# Shaping a minibinder for a Caulobacter toxin

How can a small protein grip a surface where greasy side chains sit among lysines and arginines? Burying the nonpolar patches helps only if the nearby charges keep their water or find partners. The target posing this problem is a RelE/ParE family toxin from a Caulobacter type II toxin-antitoxin system. All structures and outcomes here are computed from modelled interfaces, not measured.

Target sequence: MKTRFTPLSIRDLNGIARWIAADRPNAAKKVVARLKIACLNLADHPYAYPLLTDREDNGVRRAPHGRYAICYRIAADSVEVLRILDGAQDITTHI

Starting binder, 66 residues: ERLYDAEELQRMMKTAYRRFARANGLPPEPFNMDDDDDDDDDDDDGAATSALYRAFFARALDDILA

Predicted starting complex, target first:
Amino acid sequence: MKTRFTPLSIRDLNGIARWIAADRPNAAKKVVARLKIACLNLADHPYAYPLLTDREDNGVRRAPHGRYAICYRIAADSVEVLRILDGAQDITTHI
Amino acid sequence: ERLYDAEELQRMMKTAYRRFARANGLPPEPFNMDDDDDDDDDDDDGAATSALYRAFFARALDDILA
């Protein structure tokens, strides 16, 4: 099973990097690398994290990573990363 | 909607970094993105590298999906 990224999730990742890089550019590089690895690891354990029960969309799961939440779904051959959001955001309004 | 695999994403980021590094006189090979690398010459690259990474993340990554 492999990890795939939507355009929105890539924009989320880029926005996180830009936000951190304004103050700490080297930390932004490391955070981006760690988030990518966390997304890749979802394919090894795709059912490890709970479903978003407040959402009309079925099958969307949330995996926490530090202060961020990786929102993903499980497709036939892949984990599809839908969004990467700050954990304080209301995820249901962004999906 | 189009999906991107990890290899495509990494290739897109490497291409954006290599183009940006060339324009700014940096080595075109990106460092490994693991968190335990020797980093990017933190003393010599302190202020100058920080400014370049800030500019890279601000502009070059936005163009990846353009």
């Amino acid at each position: 099973m492999k990890t795939r990224f939507t355009p929105l999730s890539i924009r989320d990742l880029n926005g996180i990097a830009r936000w951190i890089a304004a103050d700490r550019p080297n930390a932004a590089k490391k955070v981006v690398a760690r988030l990518k690895i966390a997304c890749l690891n979802l394919a090894d354990h795709p059912y490890a994290y709970p479903l978003l029960t407040d959402r009309e969309d079925n099958g969307v799961r949330r995996a926490p990573h530090g202060r961020y939440a990786i929102c993903y779904r499980i497709a036939a051959d892949s984990v599809e990363v839908l969004r990467i959001l700050d954990g304080a955001q209301d995820i249901t309004t962004h999906i | 909607e189009r999906l991107y695999d990890a290899e495509e994403l990494q290739r897109m980021m490497k291409t954006a970094y290599r183009r940006f590094a060339r324009a700014n006189g940096l080595p075109p090979e990106p460092f490994n993105m693991d968190d335990d690398d020797d980093d990017d010459d933190d003393d010599d690259d302190g202020a100058a590298t920080s400014a370049l990474y800030r500019a890279f993340f601000a502009r070059a990554l936005d163009d990846i999906l353009a």

Each round mutates the parent sequence, meaning the best binder so far.

## Round 1

Do Glu1→Gln, Phe31→Met, Phe57→Trp and Leu61→Ala undermine what the parent sequence does well?

Result: No, they are predicted to build on it. In the binder's second helix, Trp57 keeps target Ala17 and Ala21 and trades Ala28 and Lys29 for Asn14 and Arg18. Ala61 gives up a backbone hydrogen bond to target Asn14, perhaps making room for the larger ring. Gln1 and Met31 make no lasting contact. All four carry forward.

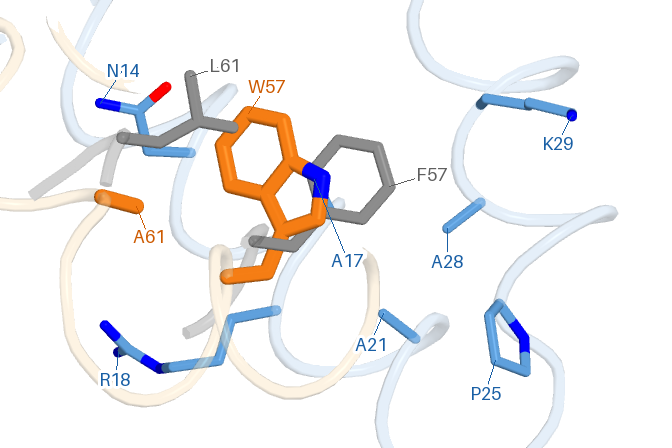
Phe57→Trp and Leu61→Ala near target Asn14, Ala17, Arg18 and Ala21, with old side chains gray, new ones orange and target residues blue. Throughout, dashed lines are the polar contacts of just the one model drawn; the description keeps to bonds found in a majority of the models.

## Round 2

Would Arg2→Lys and Leu65→Ser be expected to raise or lower binding?

Result: Lower it, most likely by a lot. The model cannot place this variant reliably. Binder Arg2 only grazes the target, whereas Leu65 covers target Pro7, Ile10 and Arg11, so small, polar serine is the likelier cause. The parent stays.

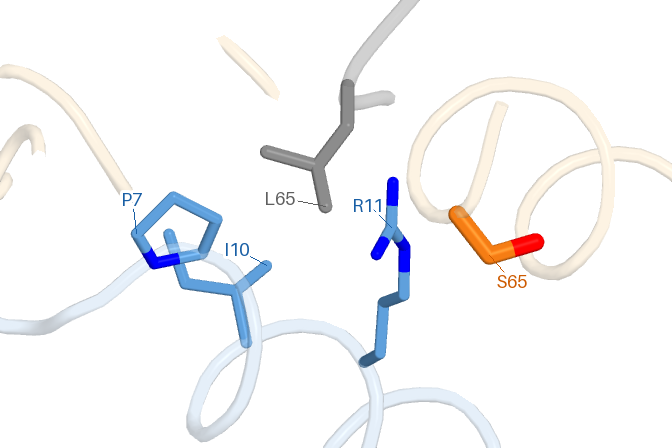
Leu65→Ser, laid onto the parent's pose, beside target Pro7, Ile10 and Arg11.

## Round 3

Do Leu9→Phe, Asp37→Glu and Arg54→Ile make a better or a worse binder?

Result: A far worse one, by prediction, with no dependable pose. In the parent, which stays, Leu9 rests on target Phe5 and Ile10, while Arg54 hydrogen-bonds to the backbone of target Ala21 and Ala22. An isoleucine side chain cannot supply those bonds, which may contribute.

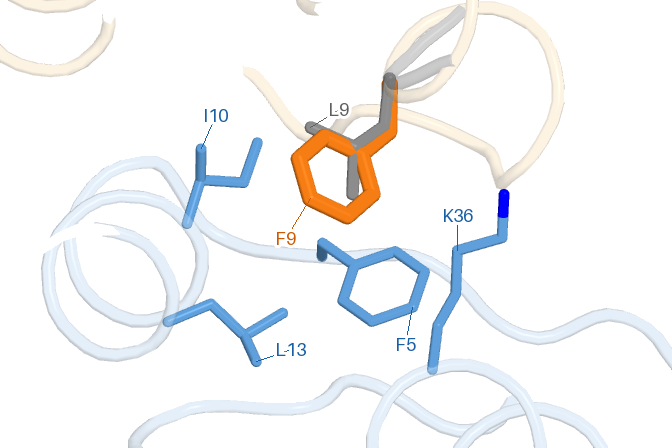
Leu9→Phe beside target Phe5, Ile10, Leu13 and Lys36.

## Round 4

Gain, loss or no change from Ala58→Gly and Ala61→Leu?

Result: A predicted loss. Gly58 adds a backbone hydrogen bond to target Arg18, and Leu61 packs against target Asn14, displacing binder Trp57 from it. Binder Tyr53 also leaves target Lys29. Crowding, or glycine loosening the helix, could be responsible. Neither mutation is kept.

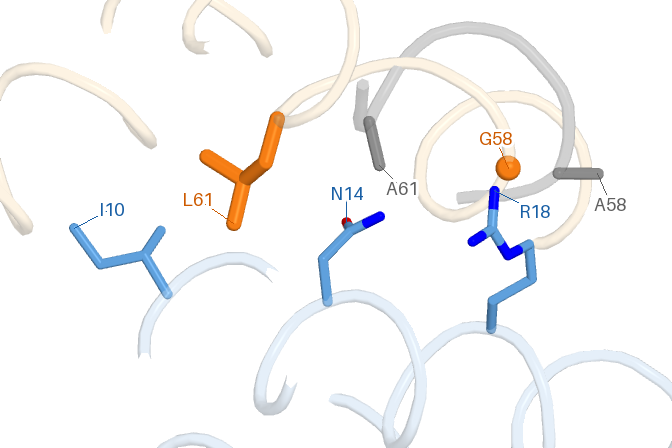
Ala61→Leu and Ala58→Gly near target Ile10, Asn14 and Arg18.

## Round 5

Do Gln10→Ser, Met33→Phe and Ser50→Arg undercut the parent's strengths?

Result: No, the prediction improves. Phe33, in the binder's long loop, gains a backbone hydrogen bond to target Lys36, and Arg50 still rests on target Pro25. Binder Met13, Met31 and Asp36 pick up target Val32, Lys29 and Arg34, respectively. This broader contact may outweigh the lost salt bridge from binder Asp62 to target Arg18. All three join the parent.

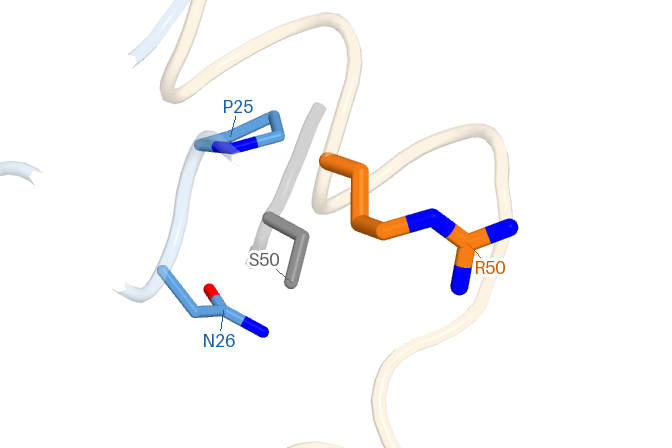
Ser50→Arg beside target Pro25 and Asn26.

## Round 6

Should Tyr4→Trp, Phe33→Val, Asp36→Asn and Ala58→Met raise or lower predicted binding?

Result: Lower it, most likely. Trp4 preserves the tyrosine's contacts and Met58 reaches target Arg18 and Ala22, but Val33 and Asn36 let go. Salt bridges from binder positions 34 and 36 to target Lys36 and Arg34 vanish, suggesting a poorly anchored loop. The parent stays.

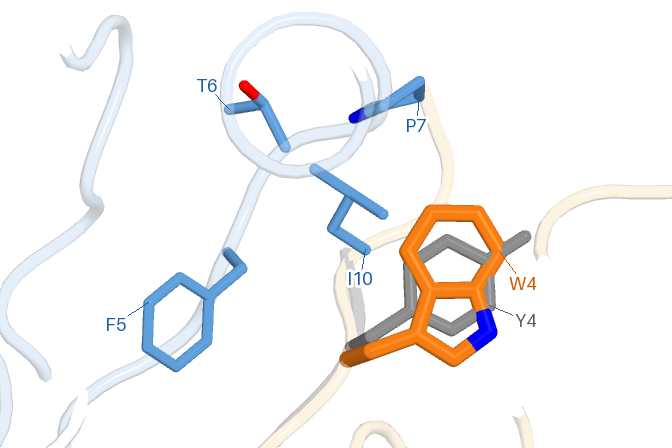
Tyr4→Trp beside target Phe5, Pro7 and Ile10.

## Round 7

Is the binder better or worse with Leu3→Ser, Leu9→Phe and Asp34→Gly?

Result: Worse, as modelled. Ser3 replaces packing on target Arg4, Thr6 and Glu80 with hydrogen bonds to Arg4, and Gly34 forfeits the salt bridge to target Lys36. Phe9 additionally reaches target Leu13, apparently without compensating. None is kept.

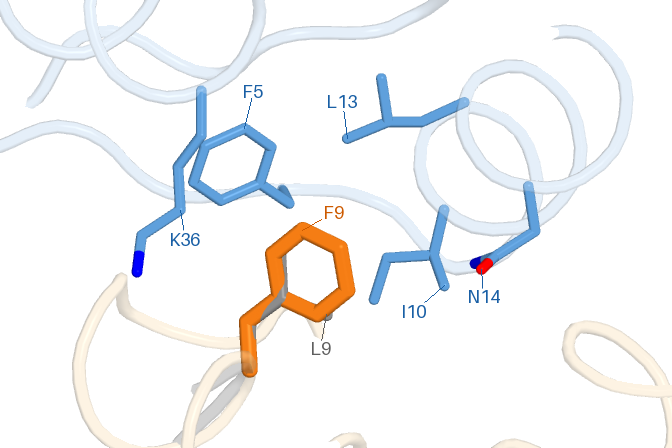
Leu9→Phe near target Phe5, Ile10, Leu13 and Lys36.

## Round 8

Gain, loss or no change from Leu3→Val and Trp57→Tyr?

Result: A computed loss. The parent's Trp57 now spans target Ala17, Ala21, Ala28, Lys29 and Val32, while Tyr57 holds only Ala17 and Arg18. That alanine-rich surface plausibly suits a broader, less polar ring. The shorter Val3 also trades target Glu80 for Phe5. The parent stays.

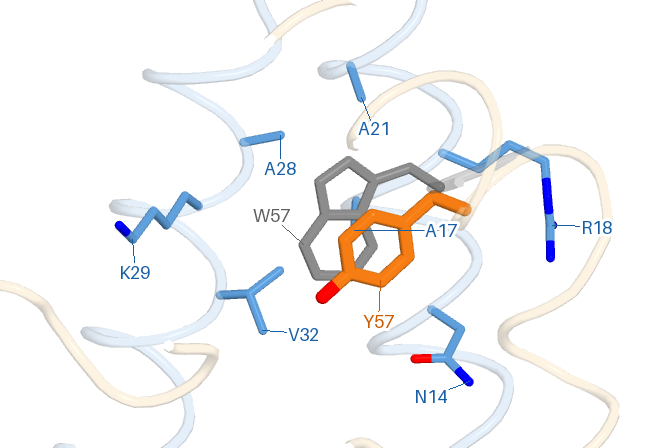
Trp57→Tyr near target Ala17, Arg18, Ala21 and Val32.

## Round 9

Do Tyr53→Met and Ile64→Val undermine the parent's fit?

Result: No, they are expected to improve it, though the contacts do not explain why. Met53 only brushes target Pro25 and Asn26, where tyrosine packs on Asn26. Val64, like isoleucine, lies at the edge of the interface. Binder Ser10 gains a hydrogen bond to target Lys36. Both mutations carry forward.

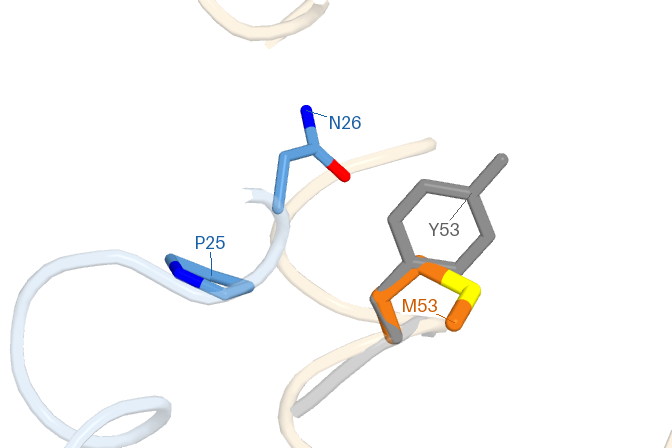
Tyr53→Met beside target Pro25 and Asn26.

## Round 10

Would Asp35→Gly, Asp40→Leu and Asp45→Leu be expected to raise or lower binding?

Result: Neither; predicted binding stays about the same. Leu40 gains backbone hydrogen bonds to target Asn26 and Lys30, while Leu45 loses the aspartate's bond to Asn26. These loop changes may offset each other. The parent stays.

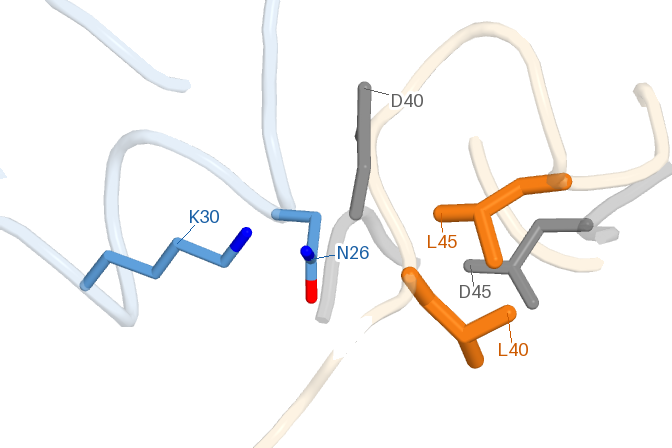
Asp40→Leu and Asp45→Leu near target Asn26 and Lys30.

## Round 11

Do Arg50→Ser and Trp57→Phe make a better or a worse binder?

Result: A worse one, by prediction. Phe57 touches the same target residues as tryptophan, though its smaller ring may cover them less fully. Ser50 hydrogen-bonds to target Asn26, but binder Asp45 loses its own bond there, and binder Asp62 loses its salt bridge to target Arg11. Neither reversion is kept.

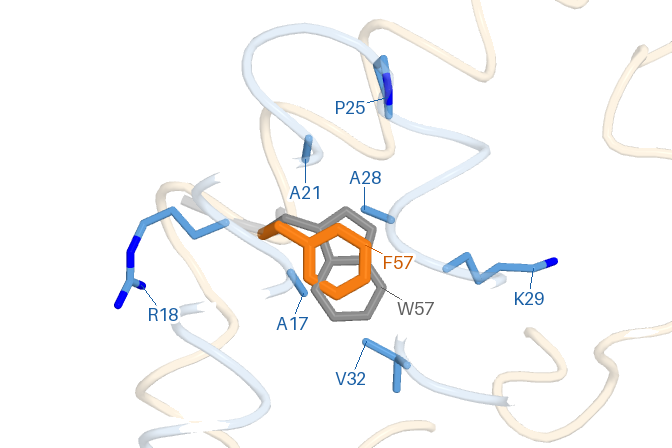
Trp57→Phe among target Ala17, Ala21, Ala28, Lys29 and Val32.

## Round 12

Gain, loss or no change from Leu9→Ser and Asp45→Glu?

Result: A large predicted loss. Ser9, in the binder's first helix, hydrogen-bonds to target Lys36 but uncovers target Phe5 and Ile10, probably a poor exchange of nonpolar burial for one polar bond. Glu45 also drops the bond to target Asn26. The parent stays.

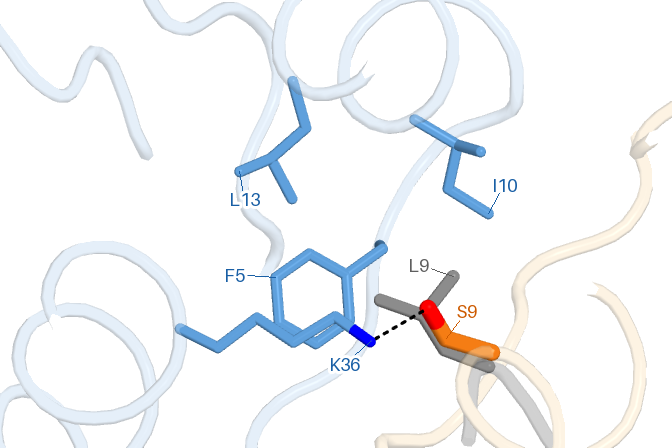
Leu9→Ser beside target Phe5, Ile10 and Lys36.

## Round 13

Do Arg2→Asn and Tyr4→Leu undermine what the parent does well?

Result: Yes, severely, in the prediction. Leu4 keeps the backbone pairing with target Phe5 and the packing on Ile10, but loses Pro7. Aromatic rings stack well on proline, which may matter here. Position 2 touches only lightly either way. Both are discarded.

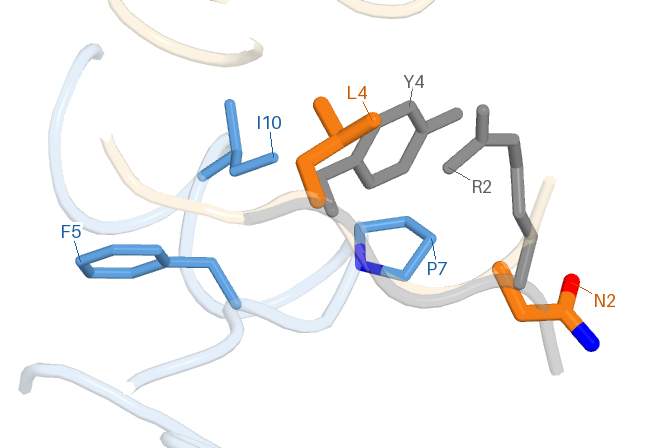
Tyr4→Leu and Arg2→Asn near target Phe5, Pro7 and Ile10.

## Round 14

Should Gln1→Asn, Leu3→Ile, Tyr4→Asp and Met53→Trp raise or lower predicted binding?

Result: Lower it sharply, and no trustworthy pose emerges. Asp4 would put a charge where tyrosine covers nonpolar target Pro7 and Ile10. That is a plausible cause, though the other three mutations cannot be cleared. The parent stays.

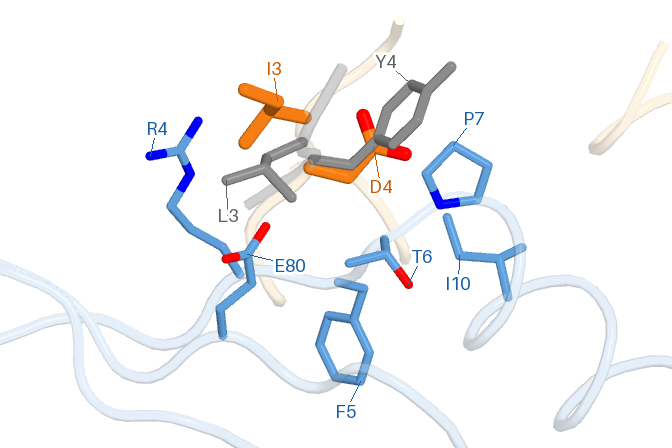
Tyr4→Asp and Leu3→Ile near target Arg4, Phe5, Pro7 and Ile10.

## Round 15

Is the binder better or worse with Leu3→Arg, Tyr4→Phe, Asp40→Gln and Ala60→Tyr?

Result: Far worse, as computed. Arg3 forms a salt bridge with target Glu80 but approaches the like-charged target Arg73. Tyr60 loses alanine's contact with target Asn14, and binder Asp62 parts from target Arg11. Phe4 keeps the tyrosine's contacts, so repulsion or bulk at position 60 seems likelier to blame. None is kept.

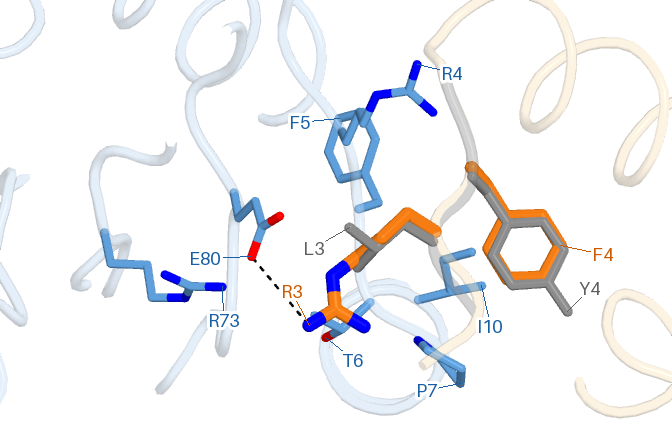
Leu3→Arg and Tyr4→Phe near target Arg4, Pro7, Arg73 and Glu80.

## Round 16

Gain, loss or no change from Leu9→Ile, Met31→Tyr and Asp35→Phe?

Result: A large modelled loss. Ile9 keeps target Phe5 and Ile10 but misses Lys36, while Tyr31 and Phe35 both lean on target Lys29. Binder Arg54, Ala60 and Asp62 all lose contacts, hinting that the new shapes unsettle the second helix. The parent stays.

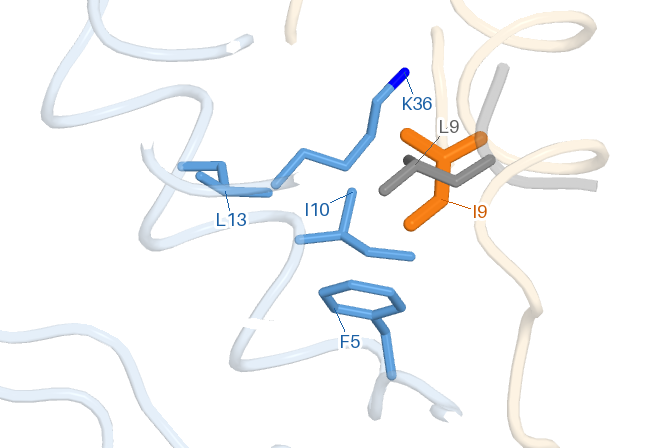
Leu9→Ile beside target Phe5, Ile10 and Lys36.

## Round 17

Do Leu3→Phe and Asp39→Gly undercut the parent's strengths?

Result: No, they are predicted to keep pace. Phe3 covers target Arg4, Thr6 and Glu80 as leucine does, suggesting that either large nonpolar side chain serves. Asp39 has no regular contact to lose. Without a clear gain, the parent stays.

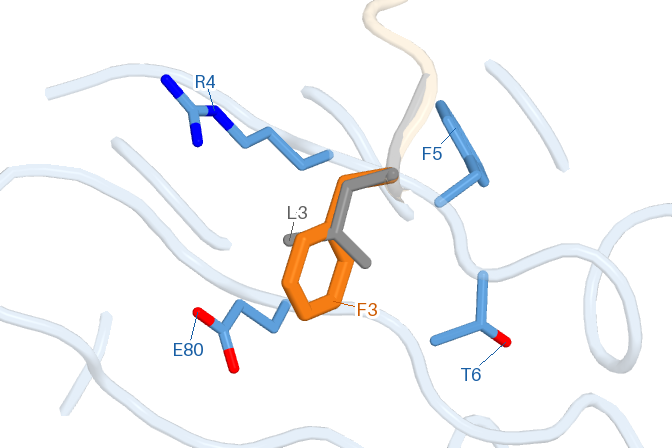
Leu3→Phe beside target Arg4, Thr6 and Glu80.

## Round 18

Would Asp35→Ser and Asp40→Leu be expected to raise or lower binding?

Result: Raise it, most likely. Unlike the unengaged aspartate, Leu40 packs on target Asn26 and Lys29 and makes a backbone hydrogen bond to Lys30. Binder Asp42 settles on target Arg24 and Pro25, while Ser35 touches only lightly. Leu40 also appears in round 10, so keeping Asp45, or having serine rather than glycine at 35, may make the difference. Both mutations are kept.

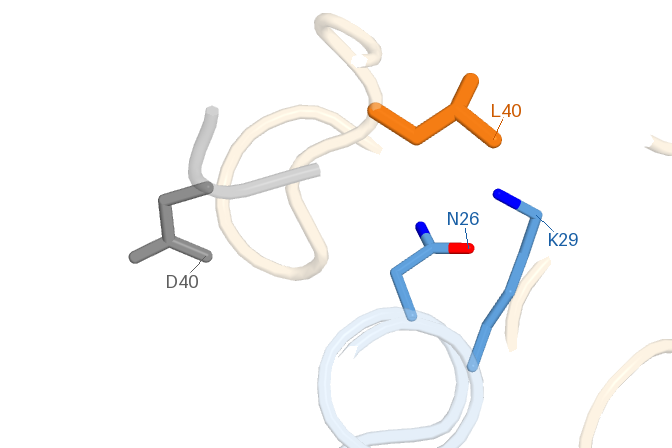
Asp40→Leu beside target Asn26 and Lys29, with the old binder laid onto the new pose.

## The final design

Round 18 gives the best design, with a confidently modelled interface and far better predicted binding than the start.

Final sequence: QRLYDAEELSRMMKTAYRRFARANGLPPEPMNFDSDDDDLDDDDDGAATRALMRAFWARAADDVLA

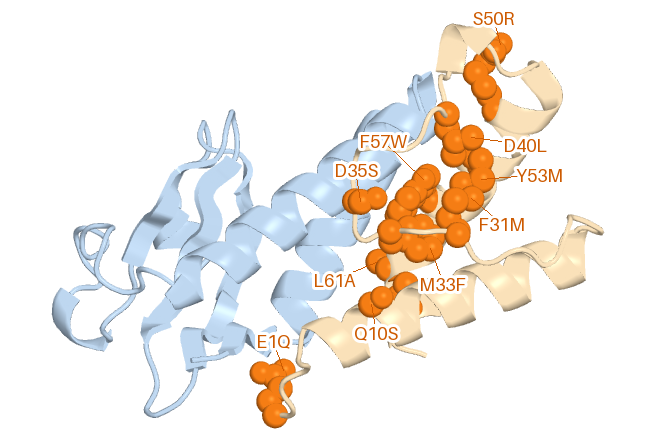
The final complex, with the target pale blue, the binder pale orange and side chains that differ from the start as orange spheres.

## What this target wants

Every round combines mutations, so preferences at single positions are inferences. The predictions favor nonpolar cover for target Phe5, Pro7 and Ile10, supplied by binder Tyr4, Leu9 and Leu65, with the backbone of Tyr4 pairing with Phe5. They favor leucine or phenylalanine at binder position 3, and tryptophan at 57 across the target's alanine-rich patch, with small alanines nearby at 60 and 61.

In the loop, they favor aspartates that have partners: binder Asp34, Asp36, Asp38, Asp43 and Asp45 meet target Lys36, Arg34, Lys29, Arg24 and Asn26, respectively. Binder position 40 can instead use leucine against the hydrocarbon stem of target Lys29. On the second helix, binder Arg54 and Asp62 add polar links to the backbone of target Ala22 and to target Arg11.

The predictions argue against small polar residues at binder positions 3, 9 and 65, losing the ring at 4, shrinking the ring at 57, placing positive charge near target Arg73, and removing aspartates that already form salt bridges.